Target, the regulatory subunit of acetolactate synthase 3 from Campylobacter: MNQLSIFLENKPGELTQLTQILSDVKVSIDSIMIAETSSFGVVRLITKDYERAMNELKSAGFSVRVIKVIGVLMQNEVGAFHKIVELLSKNSININYCYSFYSGDNKGVFVFSVDKVELAKELLEKVEFHLVEYV

Starting binder, a nanobody (VHH): QVQLVESGGGLVQAGGTLKLSCAASGSISSFATMAWYRQAPGKQRELVASIRSNGITNYADSVKGRFTISKDNAENTLYLRMNSLKPEDTAVYYCKAAELTDVGVEEYWGQGTQVTVSS

Co-folded model of the target and the binder:
């Protein structure tokens, strides 16, 4: 699954400008998360038309990367997240970060950034987790 | 690992001009931003000026109209031209770069160069 990572300066109005651009080009936000420090922030964005969103943001002067992440469709099951974390840990795969968003029908998509993306995808598929490639 | 080395600091009289340089050990064309910060004795480090990968600049209010940030991607060098220098511009000036990575942002800092503005 593809995630956008967008650099934000620690300056008033940076996020407002970003969201205005997305609104103007009619890009829907499936998930948005902000990680920040005292100096800057990173916006992590999941959207259906990520290439158009990326191109418009770059044209406005934002630094943008496309990051390969793993989306796992899960129902609200006790211990499902632990099973994933344990499987990845047993196989020496680091989780850089994780977040989730609502997918409808009482399901969520858990998004994982990992150091060994292809190995993690293979392992999760072998134990029959449902991977999401597109939103 | 990118290394940043500042140069061009020194002693200058009020109203004078200095040009600071920051040489990078690698390509600067992919950095999300590069910036100059300064720190006066007993004060917090503050942003002076920044430049984005596409050339968009931003300045602290205290230096607008007097300082100019620029970069040369071919020479992997960041510049700060400081005109109409005042005693309150006295500080250690630091070069900073920020790179957007797969996991977040990595920051690189120079060692700093002293700027002293005398009356």
């Amino acid at each position: 699954m593809n995630q956008l990572s967008i650099f934000l300066e620690n300056k008033p109005g940076e996020l407002t400008q970003l969201t205005q651009i997305l609104s103007d080009v009619k890009v829907s936000i499936d998930s948005i998360m902000i990680a920040e420090t005292s100096s800057f922030g990173v916006v992590r964005l999941i959207t259906k038309d990520y290439e158009r969103a990326m191109n418009e943001l770059k044209s406005a002067g934002f630094s943008v990367r496309v990051i390969k992440v793993i989306g796992v469709l899960m129902q609200n099951e006790v211990g499902a997240f632990h099973k994933i974390v344990e499987l990845l840990s047993k196989n020496s795969i680091n989780i850089n970060y994780c977040y989730s968003f609502y997918s409808g029908d009482n399901k969520g998509v858990f998004v994982f950034s990992v150091d060994k993306v292809e190995l993690a995808k293979e392992l999760l598929e072998k134990v029959e987790f449902h991977l999401v490639e597109y939103v | 690992q990118v290394q940043l080395v500042e140069s061009g600091g020194g002693l200058v009289q009020a109203g004078g001009t200095l040009k600071l340089s920051c040489a990078a050990s690698g390509s600067i064309s992919s950095f999300a931003t590069m910036a100059w910060y300064r720190q006066a004795p007993g004060k917090q480090r503050e942003l002076v000026a920044s430049i984005r990968s596409n050339g968009i600049t931003n300045y602290a209010d205290s230096v607008k109209g007097r300082f100019t940030i620029s970069k040369d991607n071919a020479e992997n060098t960041l510049y700060l031209r400081m005109n109409s220098l005042k005693p309150e511009d006295t500080a250690v000036y630091y070069c900073k770069a920020a790179e957007l990575t797969d996991v977040g942002v990595e920051e690189y800092w120079g060692q700093g160069t002293q700027v002293t503005v005398s009356s």

The site spans several target strands and their neighbouring loops. Nonpolar F7, F40, V42, V64 and I67 share it with acidic E9 and E14 and basic K11, R44 and R65. The nanobody's CDR1 loop meets F7 and E9, CDR2 reaches K11, E14, G61 and S63, and CDR3 lies across the strands and F40. Both chains are numbered sequentially, without an antibody numbering scheme. Every structure and binding outcome here is computed, not measured.

## Mutant 1: T33L

Binder T33, in CDR1, rests against target F7 and hydrogen-bonds to E9. With T33L, predicted binding improves, and this mutant becomes the running best.

Leucine gives up the hydrogen bond but touches both residues, while binder S50 and K96 gain hydrogen bonds to target E9 and S39, respectively. The larger nonpolar side chain probably covers F7 better, with S50 taking over the polar role.

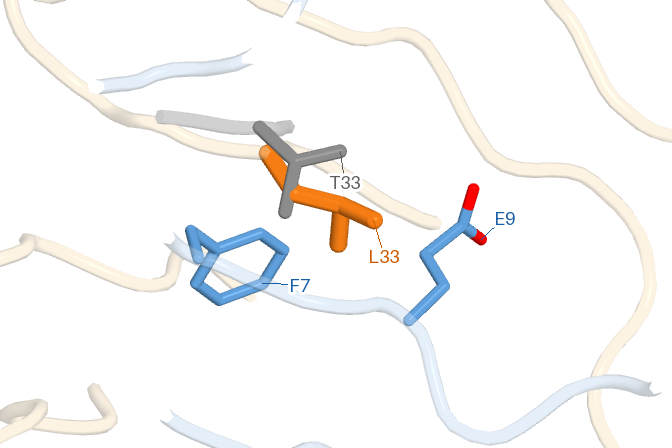
T33L beside target F7 and E9, with the old side chain gray, the new one orange and target residues blue. Only one of the repeated predictions is pictured each time, with dashes for its possible hydrogen bonds; the discussion ignores those that don't recur across predictions.

## Mutant 2: D102Q

In CDR3, binder D102 forms a salt bridge with target R65 and leans on I67. If you make D102Q, computed binding stays put, so the running best stands.

Glutamine keeps only the I67 contact. A new backbone hydrogen bond from binder L100 to target R65 may compensate, or the salt bridge may simply be worth little.

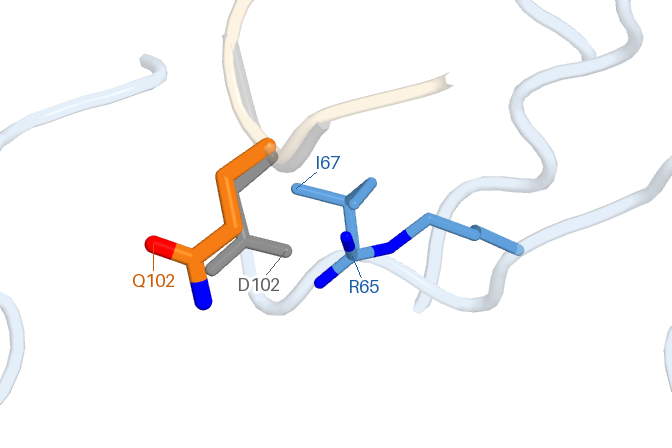
D102Q with target R65 and I67.

## Mutant 3: L100Y

Binder L100, in CDR3, nestles among target S5, V42, S63, V64 and R65. The prediction for L100Y is that binding goes down sharply, and leucine stays.

The mutant cannot be placed reliably on the target, so its contacts are unknown. A rigid, bulky ring may not fit the space that leucine fills.

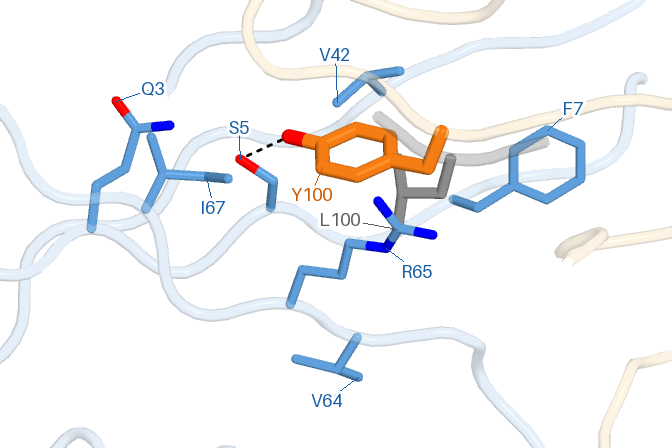
L100Y among target S5, F7, V42, V64 and R65.

## Mutant 4: L100D

The same leucine, lodged against target V42 and V64, now becomes aspartate. The expectation from modelling is that L100D greatly weakens binding, and it is set aside.

Again no dependable bound arrangement emerges. Excess bulk cannot be the cause here; more likely, a carboxylate is costly to strip of water beside two valines.

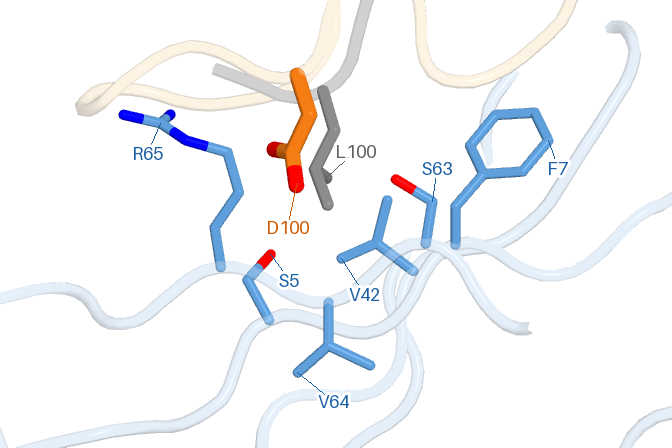
L100D among target S5, V42, S63, V64 and R65.

## Mutant 5: T101R/V103I

In CDR3, binder T101 grazes target R65 and I67, while binder V103 touches target N96 and makes a backbone hydrogen bond to R44. In the presence of T101R/V103I, modelled binding appears diminished, and neither mutation is kept.

Isoleucine preserves valine's contacts, arginine only brushes R65, and binder L100 loses touch with target S5. Repulsion between the arginines is plausible, but this pair alone cannot assign the blame.

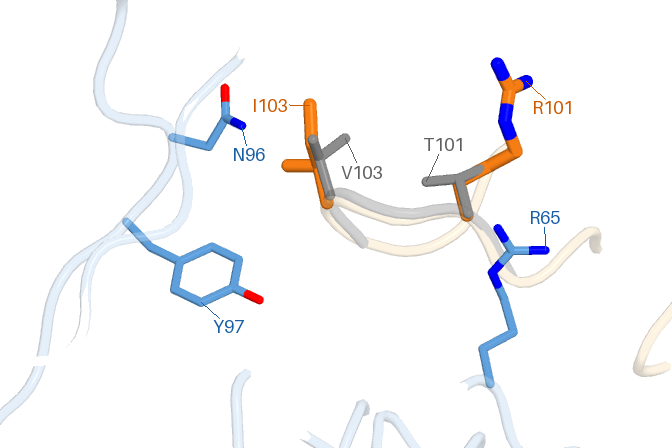
T101R/V103I near target R65, N96 and Y97.

## Mutant 6: L33R/V103I

Binder L33 lies against target F7 and E9, and binder V103 engages target R44 and N96. For predicted binding, L33R/V103I is harmful, and the running best is unchanged.

I103 retains the valine's contacts. R33 still touches F7 and forms a salt bridge with E9, but binder S50 loses its hydrogen bond to that glutamate. The new charge pair may merely displace a useful interaction, though the two mutations are not separated here.

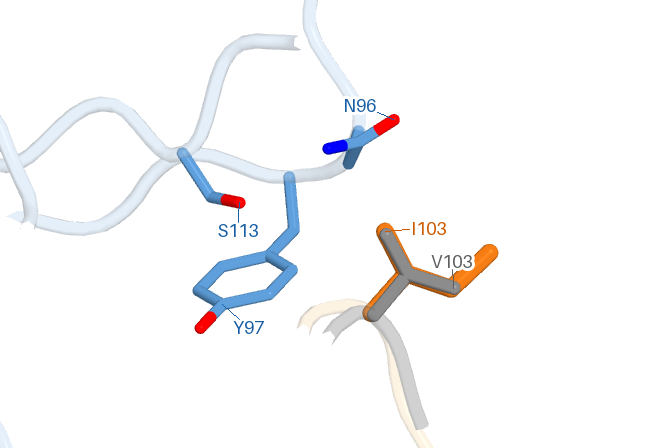
V103I near target N96, Y97 and S113.

## Mutant 7: L33D

Binder L33, on target F7 and E9, now receives a negative charge. With L33D, computed binding weakens greatly, so leucine remains.

Aspartate still contacts F7 but sits close to the like-charged E9, a probable source of repulsion. Binder K96 also loses its hydrogen bond to target S39. A new one from binder R52 to the backbone of target G61 apparently cannot make up the difference.

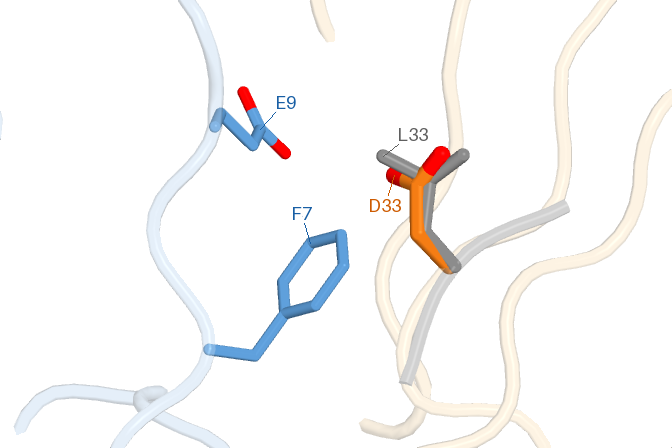
L33D beside target F7 and E9.

## Mutant 8: R52V/E107D

Binder R52, in CDR2, forms salt bridges with target E9 and E14, and binder E107, in CDR3, rests on target F40. If you make R52V/E107D, predicted binding goes down, and the pair is dropped.

V52 only skims target E9 and G61, D107 hardly reaches S39 and F40, and binder S53 loses its hydrogen bond to target S63. Both side chains are shorter, so lost reach at either could contribute.

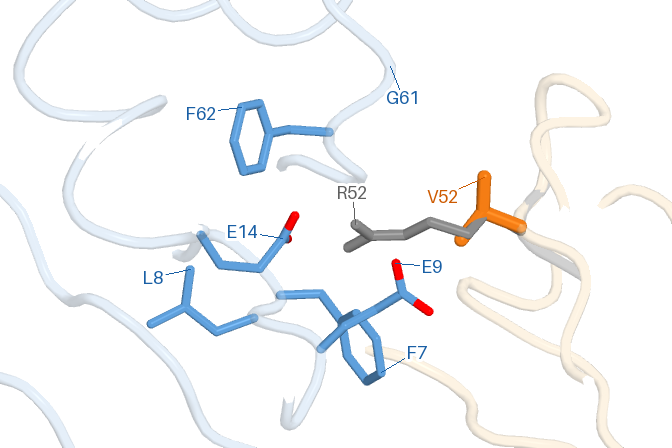
R52V with target F7, E9, E14 and G61.

## Mutant 9: D102Y

An aromatic ring replaces binder D102, the partner of target R65 and I67. For D102Y, the prediction is that binding stays put, and the mutation is not adopted.

Tyrosine loses the salt bridge, keeps I67 and hydrogen-bonds to the backbone of target K68. The position seems to have room for a large side chain and little need for charge.

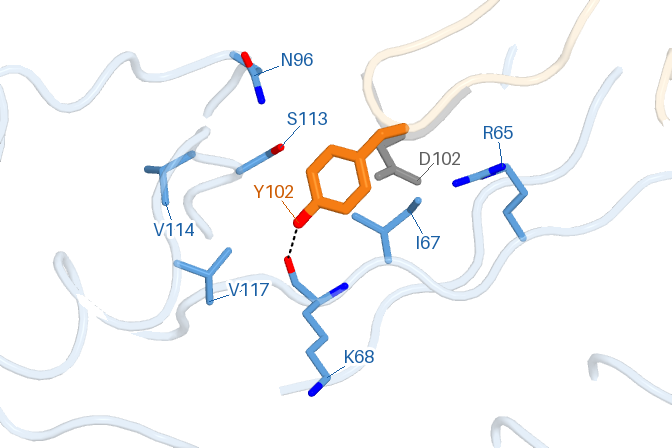
D102Y near target R65, I67, K68 and N96.

## Mutant 10: N54L

Binder N54, in CDR2, sits against G61 in a target loop. Modelling suggests that N54L strengthens binding, and the running best becomes T33L/N54L.

Leucine stays on G61, and binder S53 now joins it. Binder N58 also gains a hydrogen bond to target E9 and contact with K11. Glycine leaves its backbone accessible, and a nonpolar side chain lying there may help settle the rest of CDR2.

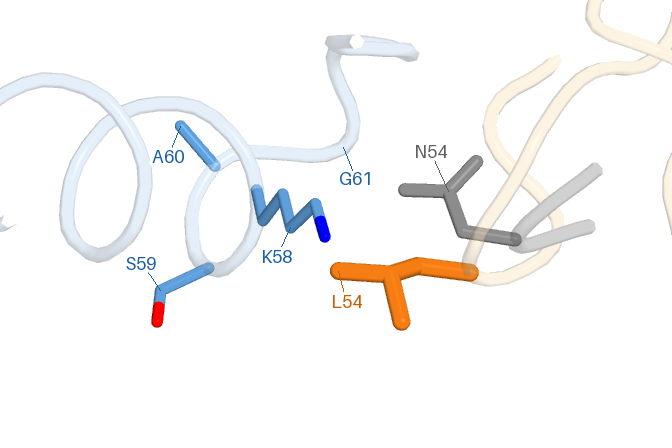
N54L beside target K58, S59, A60 and G61.

## Mutant 11: D102Q

In the new running best, binder D102 still pairs with target R65 and touches I67. In the presence of D102Q, predicted binding appears unaffected, and the running best holds.

As before, the salt bridge goes, the I67 contact stays, and binder L100 gains a backbone hydrogen bond to R65. The change in CDR2 does not seem to alter this exchange.

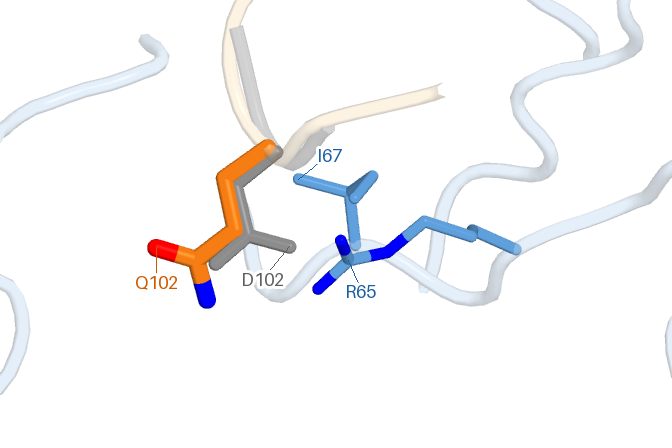
D102Q beside target R65 and I67.

## Mutant 12: T57G

Binder T57, in CDR2, makes only glancing contact with target K11. For computed binding, T57G is harmful, so threonine is retained.

Glycine has no lasting contact with the target. Binder S53 loses target G61, and binder N58 loses E9 and K11. Threonine probably supports the local backbone shape, which the more flexible glycine would loosen.

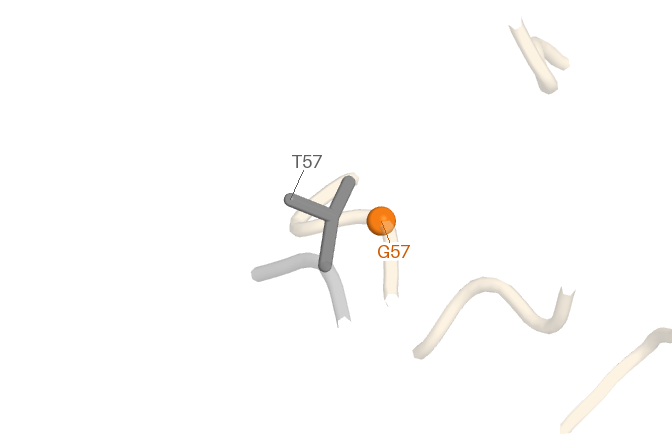
T57G, with no target residue near enough to draw.

## Mutant 13: R52L/T101D

Binder R52 bridges to target E9 and E14, whereas binder T101 lightly brushes target R65 and I67. With R52L/T101D, modelled binding weakens severely, and both mutations are discarded.

D101 remains marginal, and L52 scarcely reaches E9. Binder S53 leaves target G61, and binder N58 no longer bonds to E9. The lost salt bridges are the likelier cause, although a cost from T101D cannot be excluded.

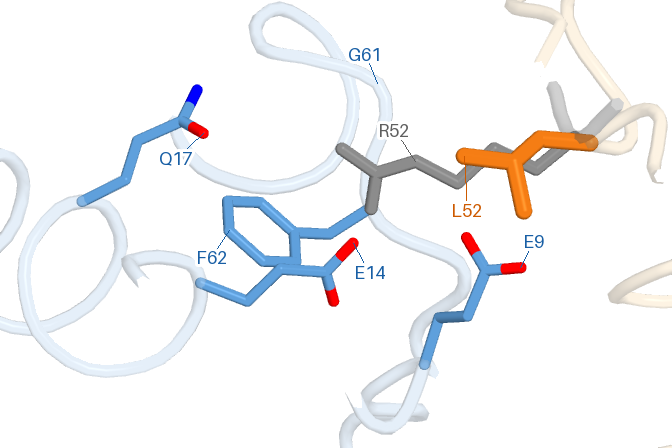
R52L with target E9, E14, Q17, G61 and F62.

## Mutant 14: V103I

Binder V103, which touches target N96 and bonds through its backbone to R44, now changes alone. If you make V103I, predicted binding stays put, and valine is kept.

Both contacts survive, and the extra carbon seems to add nothing. This points to T101R and L33R as the liabilities in mutants 5 and 6, although those lacked N54L.

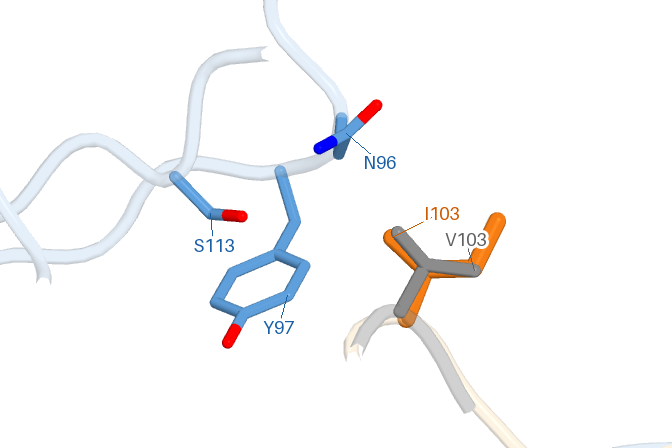
V103I beside target N96, Y97 and S113.

## Mutant 15: R52M/N58K

In CDR2, binder R52 pairs with target E9 and E14, while binder N58 hydrogen-bonds to E9 and touches K11. The computed result for R52M/N58K is that binding goes down steeply, leaving the running best in place.

Methionine lies on target F7 without either salt bridge, and binder S53 loses target G61. The new lysine pairs with E9 and still touches K11. A positive charge at binder position 58 apparently cannot stand in for R52, though the lysine may carry its own cost.

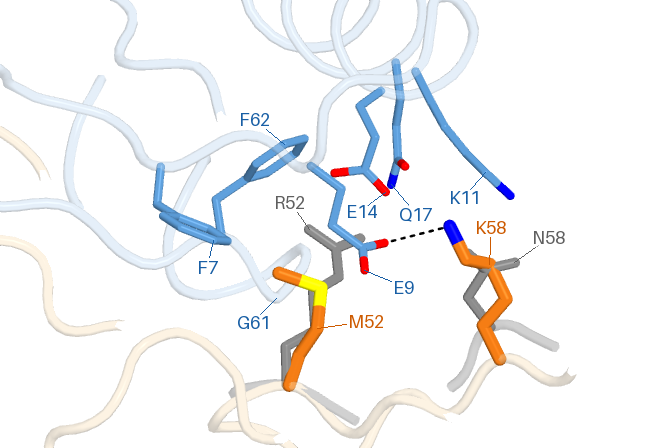
R52M/N58K with target F7, E9, K11, E14 and G61.

## Mutant 16: D102N

Binder D102, against target R65 and I67, becomes its neutral amide. The expectation from modelling is that D102N leaves binding unchanged, and it is not carried forward.

Asparagine keeps I67 and replaces the salt bridge to R65 with a hydrogen bond, another sign that this charge is dispensable.

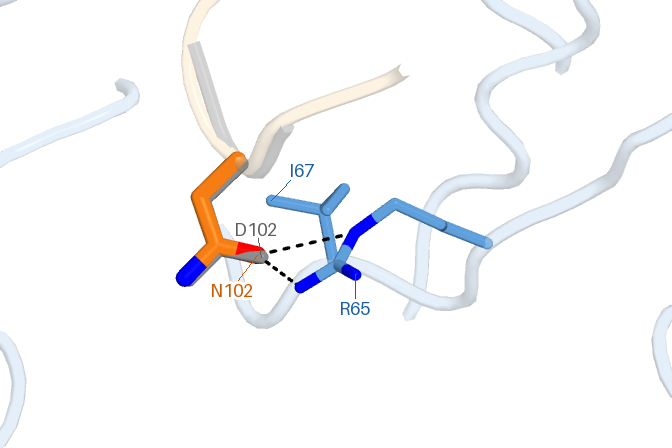
D102N with target R65 and I67.

## Mutant 17: K96L/D102Q

In CDR3, binder K96 hydrogen-bonds to target S39 and lies against F40, while binder D102 contacts target R65 and I67. In the presence of K96L/D102Q, predicted binding appears enhanced, and both mutations join the running best.

L96 keeps F40 and Q102 keeps I67. Binder E107 now hydrogen-bonds to S39, and binder L100 gains its backbone bond to R65, though binder R52 comes close to the like-charged target K11. Because D102Q alone is neutral on this background, K96L probably supplies the gain, alone or in concert with it. Leucine may suit the F40 ring better than a charged lysine does.

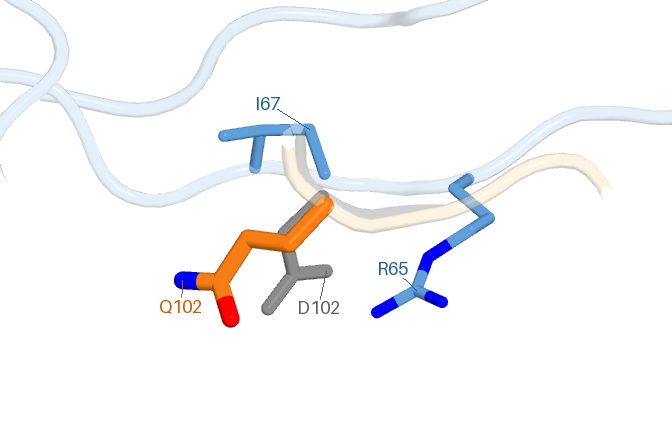
D102Q near target R65 and I67.

## What the target favors

The overall best design is T33L/N54L/K96L/D102Q, predicted to bind far better than the starting nanobody through a confidently modelled interface.

Its sequence: QVQLVESGGGLVQAGGTLKLSCAASGSISSFALMAWYRQAPGKQRELVASIRSLGITNYADSVKGRFTISKDNAENTLYLRMNSLKPEDTAVYYCLAAELTQVGVEEYWGQGTQVTVSS

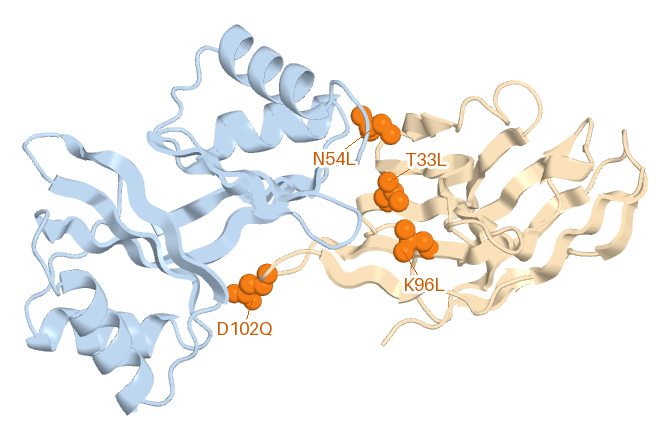
The whole final complex, with the target pale blue, the binder pale orange and side chains that differ from the start as orange spheres.

The predictions favor medium-sized aliphatic side chains at four binder positions: 33 on target F7, 54 on G61, 100 against V42 and V64, and probably 96 on F40. Leucine serves at all four. Around them, binder S50 and N58 supply hydrogen bonds to target E9, and binder E107 to target S38 and S39. Exchanging a polar residue for a nonpolar one seems to pay where a neighbour can take over its hydrogen bond.

They also favor keeping binder R52, which reaches target E14, although every replacement for it came with a second mutation. Binder T57 appears to matter despite its slight contact. By contrast, binder position 102 accepts aspartate, asparagine, glutamine or tyrosine, and 103 accepts valine or isoleucine.

The binder changes to avoid, according to the predictions, are tyrosine or aspartate at 100, charge at 33 (especially an acid beside target E9), glycine at 57, and probably nonpolar residues at 52 and arginine at 101.